# Mutations in a nanobody designed against a DUF4362 protein

The starting design is a 113-residue nanobody that sits against β-strands and adjoining loops of a DUF4362 domain-containing protein from Bacillus weihaiensis. All structures here are modelled, so every effect on binding is a prediction rather than a measurement.

Target: MNENELSRGVSSDFIPSVEDIVDSHGDIRNLETFFTYLEKVSEKVPETIRVVKYTTEGAPIIHDLAYDGENHIISTIDSTRDEFGQGDISRAICKSIEKEEMVDRTDYSLSGCDVVEHDRLILVEWE

Starting design: DVQLVESGGGLVQPGGSLRLSCAASESISARDFLAWYRQGPGEQRELVAVITSDGAKFYADSVKGRFTISRDNAKNMVYLLMSNLRPEDTAVYYCNRFNAGPWGQGTQVTVSS

The two are predicted to dock like this:
Amino acid sequence: MNENELSRGVSSDFIPSVEDIVDSHGDIRNLETFFTYLEKVSEKVPETIRVVKYTTEGAPIIHDLAYDGENHIISTIDSTRDEFGQGDISRAICKSIEKEEMVDRTDYSLSGCDVVEHDRLILVEWE
Amino acid sequence: DVQLVESGGGLVQPGGSLRLSCAASESISARDFLAWYRQGPGEQRELVAVITSDGAKFYADSVKGRFTISRDNAKNMVYLLMSNLRPEDTAVYYCNRFNAGPWGQGTQVTVSS
């Protein structure tokens, strides 16, 4: 790169689609799309969503959740644009999405994953 | 409407191999993830393997290193090569689009001496 160097940790070529759920450090675009997905999972209707989060350096972390209409969710975490991390694509098969209601927030997490690093928060919904 | 028909099952001894085939009646969408599932006696159906639209592969832990999923888009075929078979692999095997529709009849795999 012979002109301007890219900002450290920032991907220059990724733009979320209009349908994607985008979590900009707690400011979530398309949160209703996530709730529709939860309804489809509860109704055993197949569906796939994409949740995009950003590192503190601004690199996108892309988390795809593909539900098969049975009891399987394939979780794919694409960290290839994160220069400070492993920079890989990680996949797991998971059993469910768990909801934990607290006083000021609700946490949504994957559960029962065959790769334990995927048993983690998908989103936090603040009150 | 795409129909997926499984074949290639049979009786095999432990340690043996089988190749299952799944034929589509018409072109499968380039966007489809394709999958093999299995259901053992008295068990719930479980996912065995997925091949994504771009050819990436995912396997259940119980079959990693022993099974290989592949697809041939030109022939509208999906395959499952099963090696080093064990009695616990005994099941009816189903091919389906990962996030879609009705199940076929499946193909029986029996691993027994």
């Amino acid at each position: 790169m012979n002109e301007n160097e890219l900002s450290r940790g920032v991907s220059s070529d990724f733009i979320p689609s209009v349908e994607d759920i985008v979590d900009s450090h707690g400011d979530i675009r398309n949160l209703e799309t996530f709730f529709t997905y939860l309804e489809k999972v509860s109704e055993k209707v197949p569906e796939t969503i994409r949740v995009v989060k950003y590192t503190t350096e601004g690199a996108p972390i892309i988390h795809d959740l593909a539900y098969d209409g049975e009891n399987h969710i394939i979780s794919t975490i694409d960290s290839t644009r994160d220069e400070f991390g492993q920079g890989d694509i990680s996949r797991a098969i998971c059993k469910s999405i768990e909801k934990e209601e607290m006083v000021d927030r609700t946490d949504y997490s994957l559960s029962g994953c065959d790769v334990v690093e995927h048993d983690r928060l998908i989103l936090v919904e603040w009150e | 409407d795409v129909q997926l028909v499984e074949s290639g099952g049979g009786l095999v001894q432990p340690g043996g191999s089988l190749r299952l085939s799944c034929a589509a009646s018409e072109s499968i969408s380039a966007r489809d993830f394709l999958a093999w599932y299995r259901q053992g006696p008295g068990e719930q159906r479980e996912l065995v393997a997925v091949i994504t639209s771009d050819g990436a592969k995912f396997y259940a832990d119980s079959v990693k290193g022993r099974f290989t999923i592949s697809r041939d888009n030109a022939k509208n075929m999906v395959y499952l090569l099963m090696s080093n078979l064990r009695p616990e692999d005994t099941a009816v095997y189903y091919c389906n689009r990962f996030n879609a529709g009705p199940w076929g009849q499946g193909t029986q795999v029996t691993v027994s001496s």

Numbering is sequential along each chain and follows no antibody scheme. Residues belong to the binder unless labelled as the target's.

In CDR2, V50 rests on target I74, and F58 on target R91 and I93. In CDR3, F98 lies across target A66, D68 and I74. The framework meets the target's loops: Y37 hydrogen-bonds to and leans on target D68, L47 contacts target H72, and W103 contacts target E70.

## F to L at position 98

With F to L at position 98, predicted binding weakens. The CDR3 ring covers target A66, D68 and I74, whereas the leucine design cannot be placed reliably. A smaller side chain may be unable to span that patch. The starting design remains the current lead.

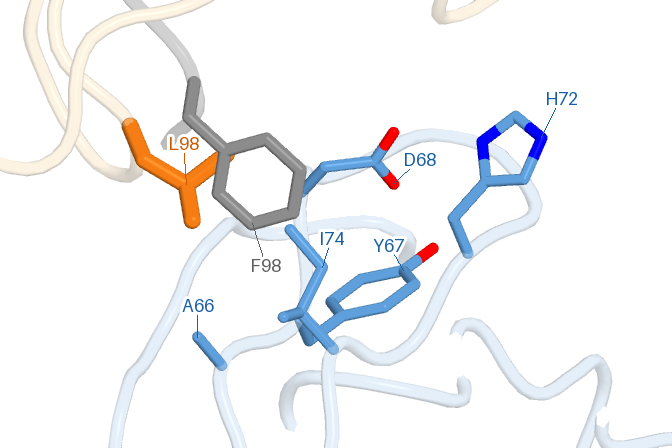
F to L at position 98, with the old side chain gray, the new one orange, and target A66, Y67, D68, H72 and I74 blue. Each close-up shows one of several predicted models, with close polar atoms joined by dashes; the text follows the consensus of the predictions, so the two can differ.

## T to F at position 52

If T to F at position 52 is introduced, binding is expected to improve. This CDR2 threonine has no consistent partner, but phenylalanine reaches target I74 and R91, plausibly covering the isoleucine and the arginine's aliphatic stem. Although Y37 loses its packing against target D68, and F58 against target R91, this design becomes the current lead.

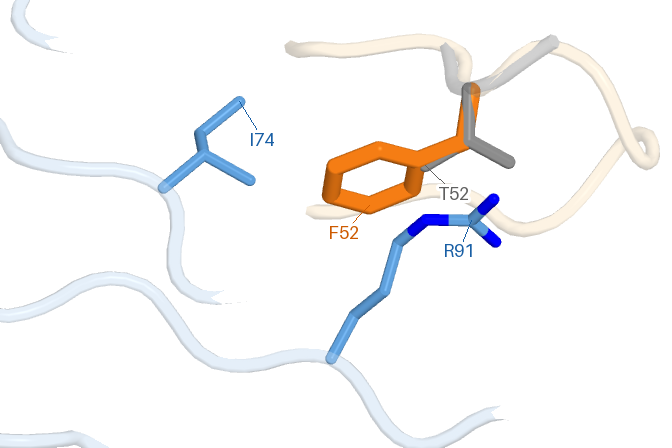
T to F at position 52 beside target I74 and R91, with the old binder superimposed on the new pose.

## F to D at position 52, D to E at 54

The predicted outcome of F to D at position 52 with D to E at 54 is a large loss of binding. In the current lead, F52 covers target I74 and R91, and D54 forms a salt bridge with that arginine. The new design has no dependable pose. A carboxylate probably suits the isoleucine poorly, though either mutation could contribute.

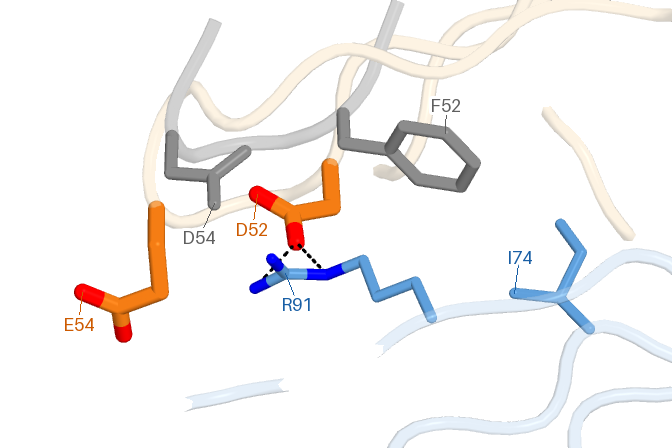
F to D at position 52 and D to E at 54, with target I74 and R91.

## F to L at position 98, N to K at 99

According to the prediction, F to L at position 98 with N to K at 99 makes the binder worse at holding the target. Leucine keeps target D68 and I74 but gives up target A66 and H72. Lysine trades a hydrogen bond to target T48 for glancing contact with target P46 and T48. F33 picks up target A66, apparently without making up the difference.

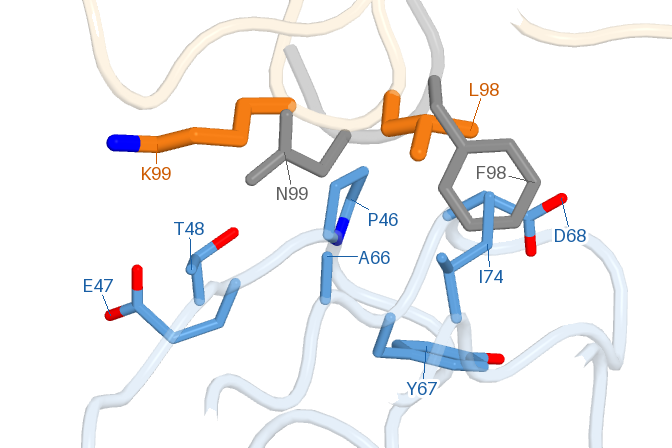
F to L at position 98 and N to K at 99, near target T48, A66, D68 and I74.

## Mutations at 53, 54, 98 and 99

Combining S to H at position 53, D to T at 54, F to I at 98 and N to S at 99 signals a large predicted affinity loss. S53 has no regular partner, but the other mutations replace the salt bridge to target R91, the ring over target A66 and I74, and the hydrogen-bond partner of target T48. No reliable pose emerges, and the effects cannot be separated.

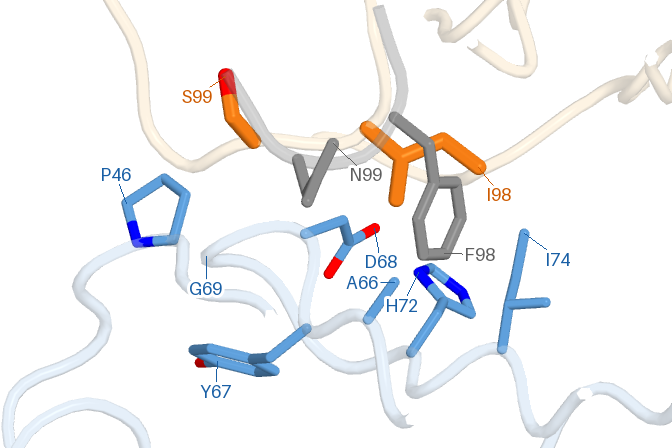
F to I at position 98 and N to S at 99, overlaid on the earlier pose near target P46, A66, D68 and I74.

## F to W at position 33, F to L at 58

With F to W at position 33 and F to L at 58, modelled binding improves greatly. In CDR1, the larger ring shifts from target I74 to A66. In CDR2, F58 reaches only target I93, while leucine also meets target I74 and R91, suggesting that a branched side chain fits these strands better. Y37 gains target H72 as F98 loses it, L47 gains target I74, and D61 approaches the like-charged target D114. Neither mutation can be credited alone, and both enter the current lead.

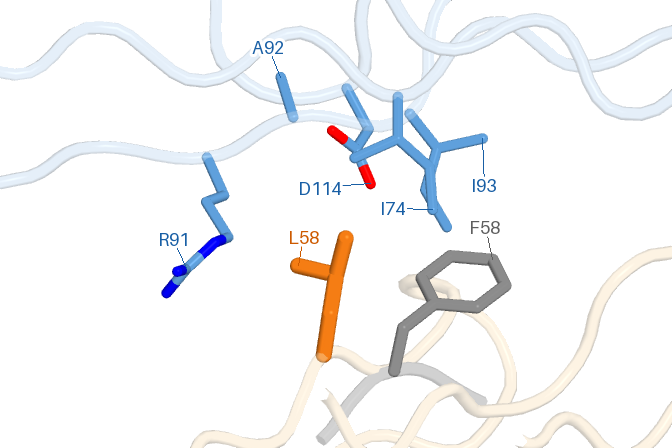
F to L at position 58, with target I74, R91, A92, I93 and D114.

## A to D at position 56

If A to D at position 56 is introduced, binding is expected to stay about the same. Alanine grazes target R91, while aspartate forms a salt bridge with it. Packing shifts elsewhere, with W33 gaining target I74 as L47 and V50 lose it. The cost of desolvating the charge may offset the bridge. The current lead is unchanged.

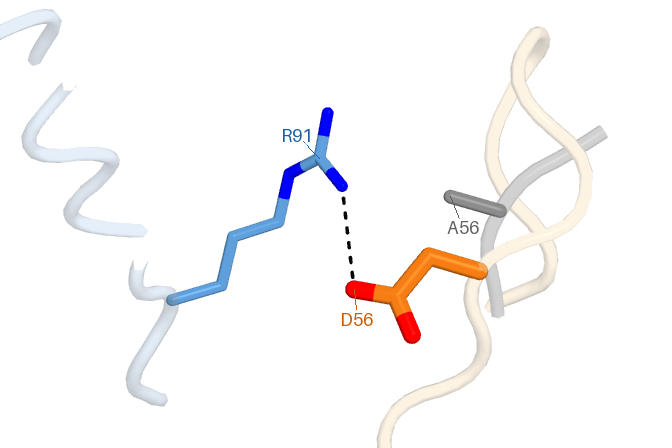
A to D at position 56, with target R91.

## Mutations at 52, 56, 59 and 98

The computed outcome of F to N at position 52, A to G at 56, Y to M at 59 and F to I at 98 is much poorer engagement. N52 leaves target I74 and only brushes target R91. I98 keeps target D68 but loses target A66, Y67 and I74, and Q44 loses its hydrogen bond to target N71. Positions 56 and 59 make little contact before or after, so the missing phenylalanines are the likelier cause.

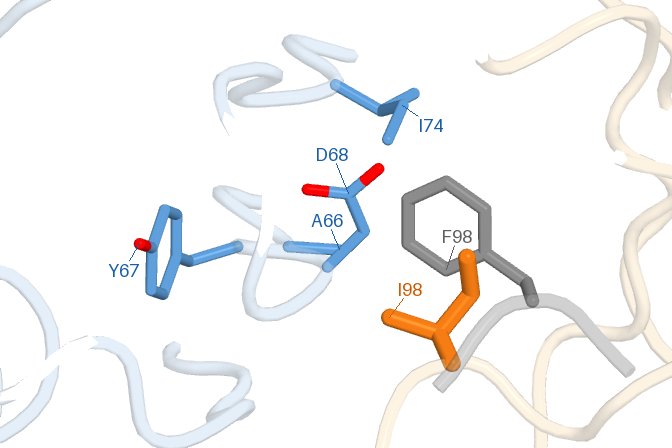
F to I at position 98, with target A66, Y67, D68 and I74.

## F to W at position 52

According to the prediction, F to W at position 52 loosens the binder's hold. Tryptophan still covers target I74 and R91, but W33 loses target A66, and F98 loses target Y67 and D68. The extra bulk may unseat neighbouring parts of the interface.

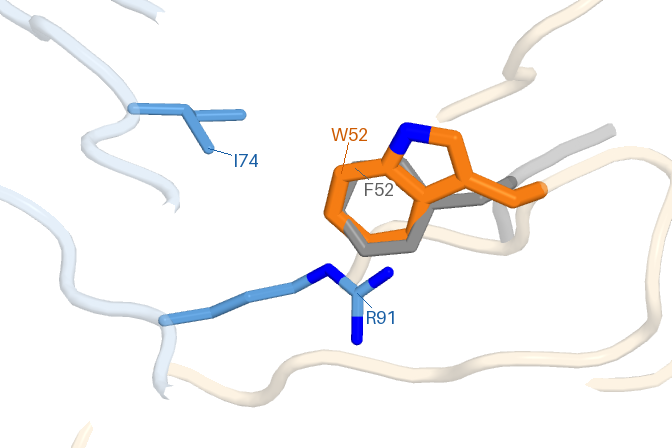
F to W at position 52, with target I74 and R91.

## Mutations at 52, 54, 58 and 59

F to Y at position 52, D to E at 54, L to Y at 58 and Y to H at 59 together point to a large predicted affinity loss. Y52 and E54 preserve the earlier contacts, but Y58 loses target I74 and R91, keeping only target I93, and H59 drops a marginal contact. Y37 packing and the L47 backbone hydrogen bond at target H72 also disappear. A ring at 58 may fit poorly, though that mutation is not isolated.

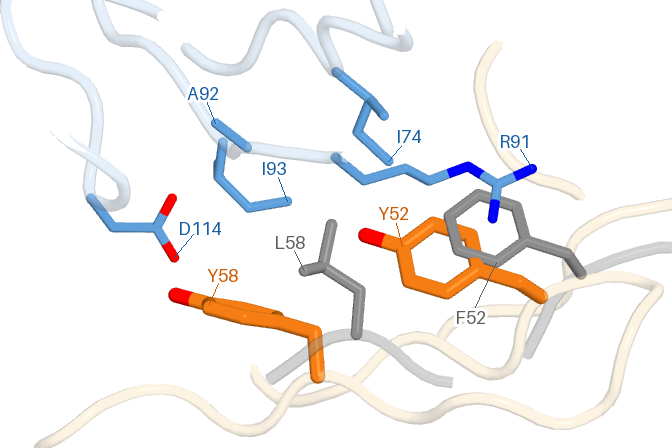
L to Y at position 58 and F to Y at 52, near target I74, R91 and I93.

## K to T at position 57

With K to T at position 57, predicted binding holds steady. Neither side chain at this CDR2 site engages the target consistently, which probably explains the tolerance. The mutation is not carried forward.

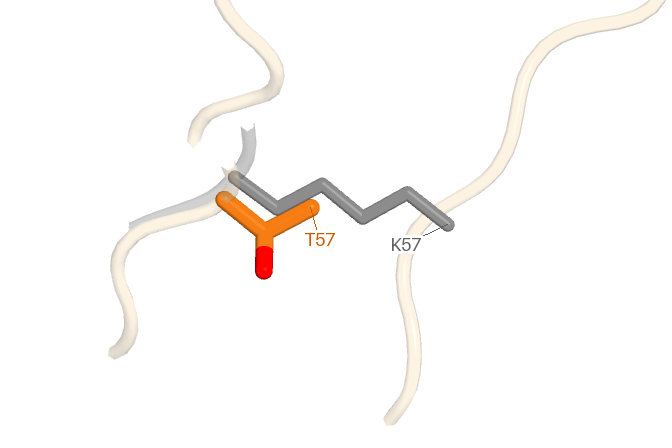
K to T at position 57, with no target residue near enough to draw.

## W to M at position 33

If W to M at position 33 is introduced, binding is expected to weaken. Tryptophan rests on target A66, which methionine only skims. Alanine projects so little that covering it may take a broad ring.

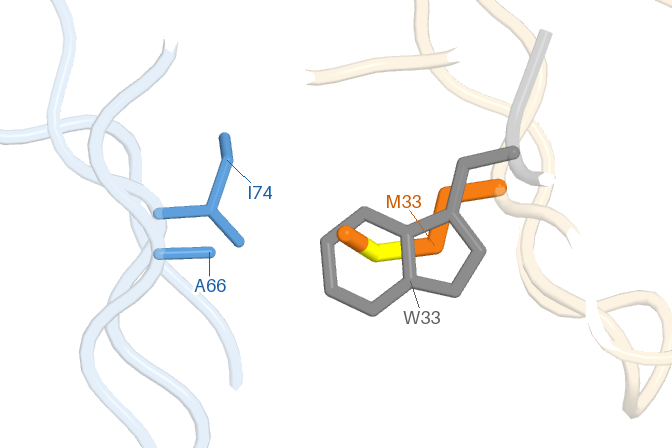
W to M at position 33, with target A66 and I74.

## W to I at position 33, A to D at 56

The modelled outcome of W to I at position 33 with A to D at 56 is a loss of binding. Isoleucine no longer reaches target A66, while D56 again pairs with target R91. Because the aspartate is neutral in effect on its own, losing tryptophan is the probable cause.

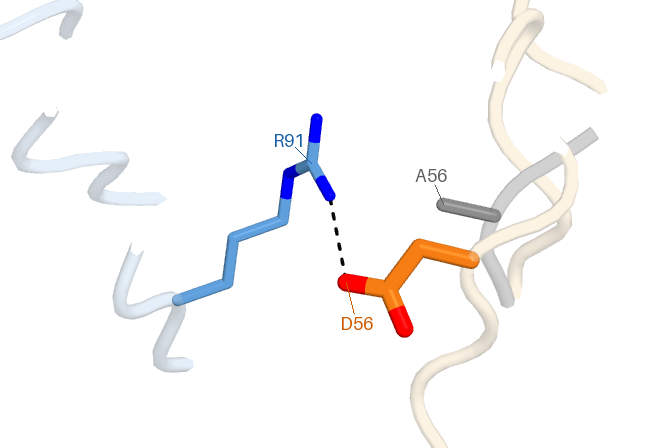
A to D at position 56, shown beside target R91.

## Mutations at 33, 54, 59 and 99

According to the prediction, W to I at position 33, D to W at 54, Y to V at 59 and N to Y at 99 make the binder far worse at holding the target. I33 loses target A66, W54 cannot form the salt bridge to target R91, and V59 loses faint contacts. Y99 keeps target P46 and adds target Y67 and a hydrogen bond to target T48, seemingly too little to compensate.

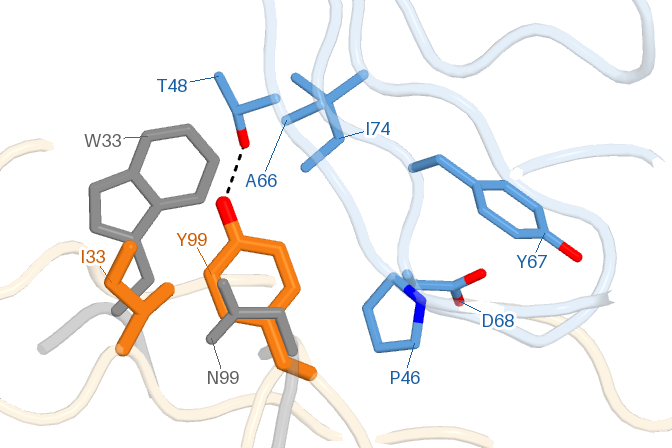
N to Y at position 99 and W to I at 33, near target P46, T48, A66 and Y67.

## F to K at position 98, N to M at 99

For F to K at position 98 with N to M at 99, the prediction flags a large affinity loss. Lysine keeps none of the ring's contacts with target A66, Y67, D68 and I74, and does not pair with the aspartate. Position 99 moves from target P46 to D68 and I74. This patch appears to need nonpolar cover more than a complementary charge.

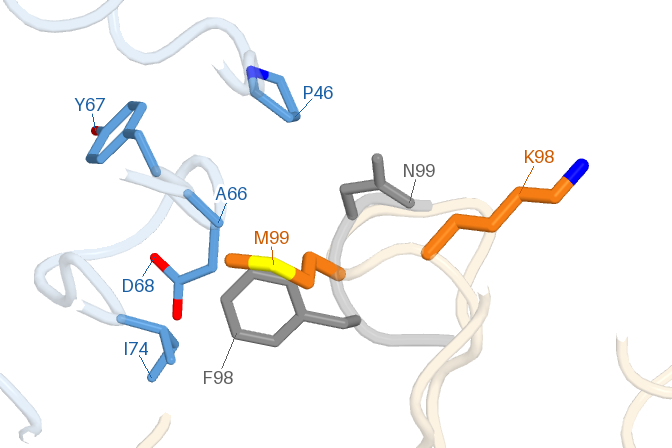
N to M at position 99 and F to K at 98, with target P46, A66, Y67, D68 and I74.

## V to W at position 50, F to M at 98

With V to W at position 50 and F to M at 98, computed binding weakens sharply. Both original residues contact target I74, and the new design has no trustworthy placement. Crowding at 50 and loss of the ring at 98 are both plausible causes.

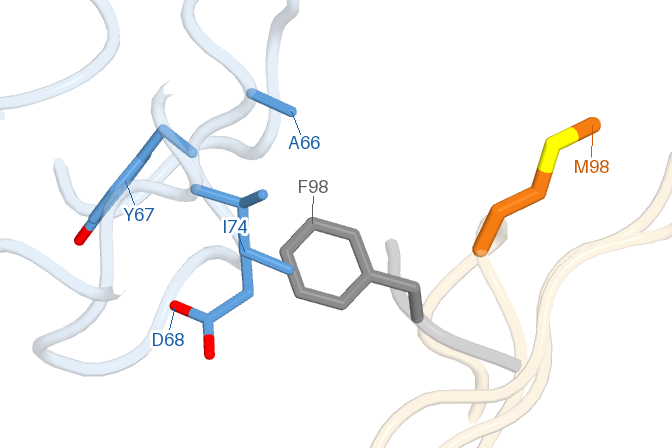
F to M at position 98, overlaid on the earlier pose with target A66, Y67, D68 and I74.

## Mutations at 50, 52, 54 and 59

If V to D at position 50, F to W at 52, D to E at 54 and Y to V at 59 are introduced, binding is expected to weaken greatly. The original residues mainly engage target I74 and R91, and the new pose is too uncertain to interpret. W52 is already unfavourable alone, and a charge at 50, beside target I74, may add to the cost.

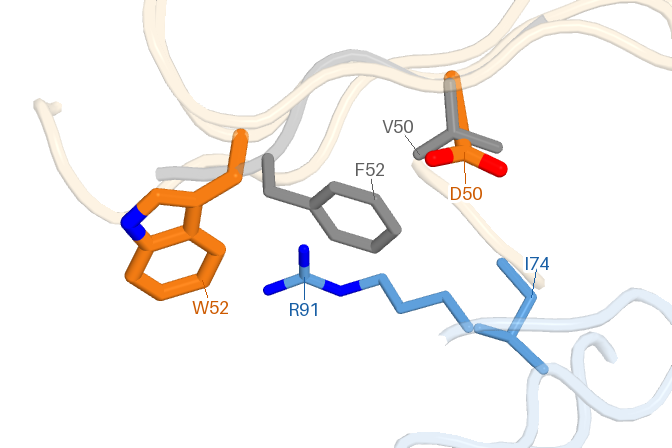
F to W at position 52 and V to D at 50, overlaid on the earlier pose with target I74 and R91.

## Mutations at 30, 56, 99 and 101

The predicted outcome of A to S at position 30, A to D at 56, N to G at 99 and G to S at 101 is improved engagement. D56 forms its salt bridge to target R91. Where N99 rests on target P46, glycine only brushes target P46 and D68. Positions 30 and 101 lack steady contacts before and after.

These contacts do not explain the gain, since D56 alone makes little difference. Glycine may let CDR3 settle more comfortably, but this is untested. All four mutations enter the current lead.

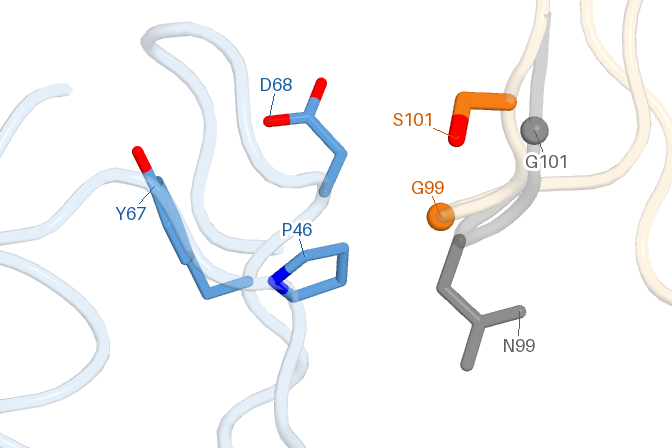
N to G at position 99 and G to S at 101, with target P46, Y67 and D68.

## The final design and what the target favours

This last design is the best overall, with a confidently modelled interface and far better predicted binding than the start. It carries S30, W33, F52, D56, L58, G99 and S101.

Final design: DVQLVESGGGLVQPGGSLRLSCAASESISSRDWLAWYRQGPGEQRELVAVIFSDGDKLYADSVKGRFTISRDNAKNMVYLLMSNLRPEDTAVYYCNRFGASPWGQGTQVTVSS

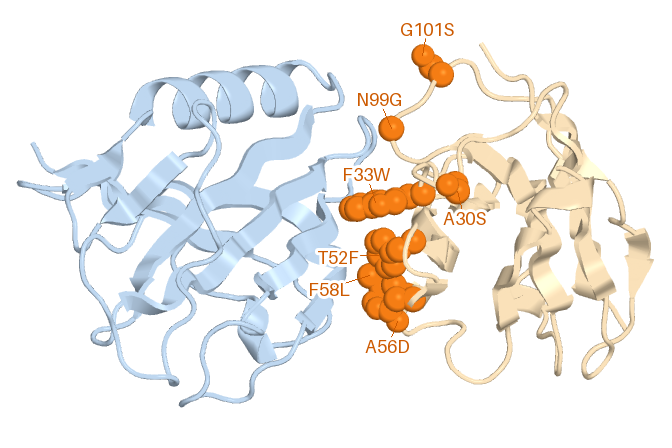
The final complex, with the target pale blue, the binder pale orange, and side chains that differ from the start as orange spheres.

The predictions favour closely fitted nonpolar cover around target I74. That means phenylalanine at 98 across target A66, Y67 and D68, tryptophan at 33 over target A66, and phenylalanine at 52 beside target R91. Leucine at 58 appears to suit target R91, A92 and I93, although its benefit is seen only together with W33.

Polar contacts surround this core. D54 and D56 pair with target R91, Y37 hydrogen-bonds to target D68, Q44 to target N71 and the L47 backbone to target H72, while R45 and W103 engage target E70. D61 remains near the like-charged target D114, with unknown effect.

The predictions disfavour replacing F98, shrinking W33 or enlarging F52 to tryptophan. Designs with a charge at 50, 52 or 98 also fare badly, though each carries other mutations. An added salt bridge at the edge does not appear to make up for lost packing in the core.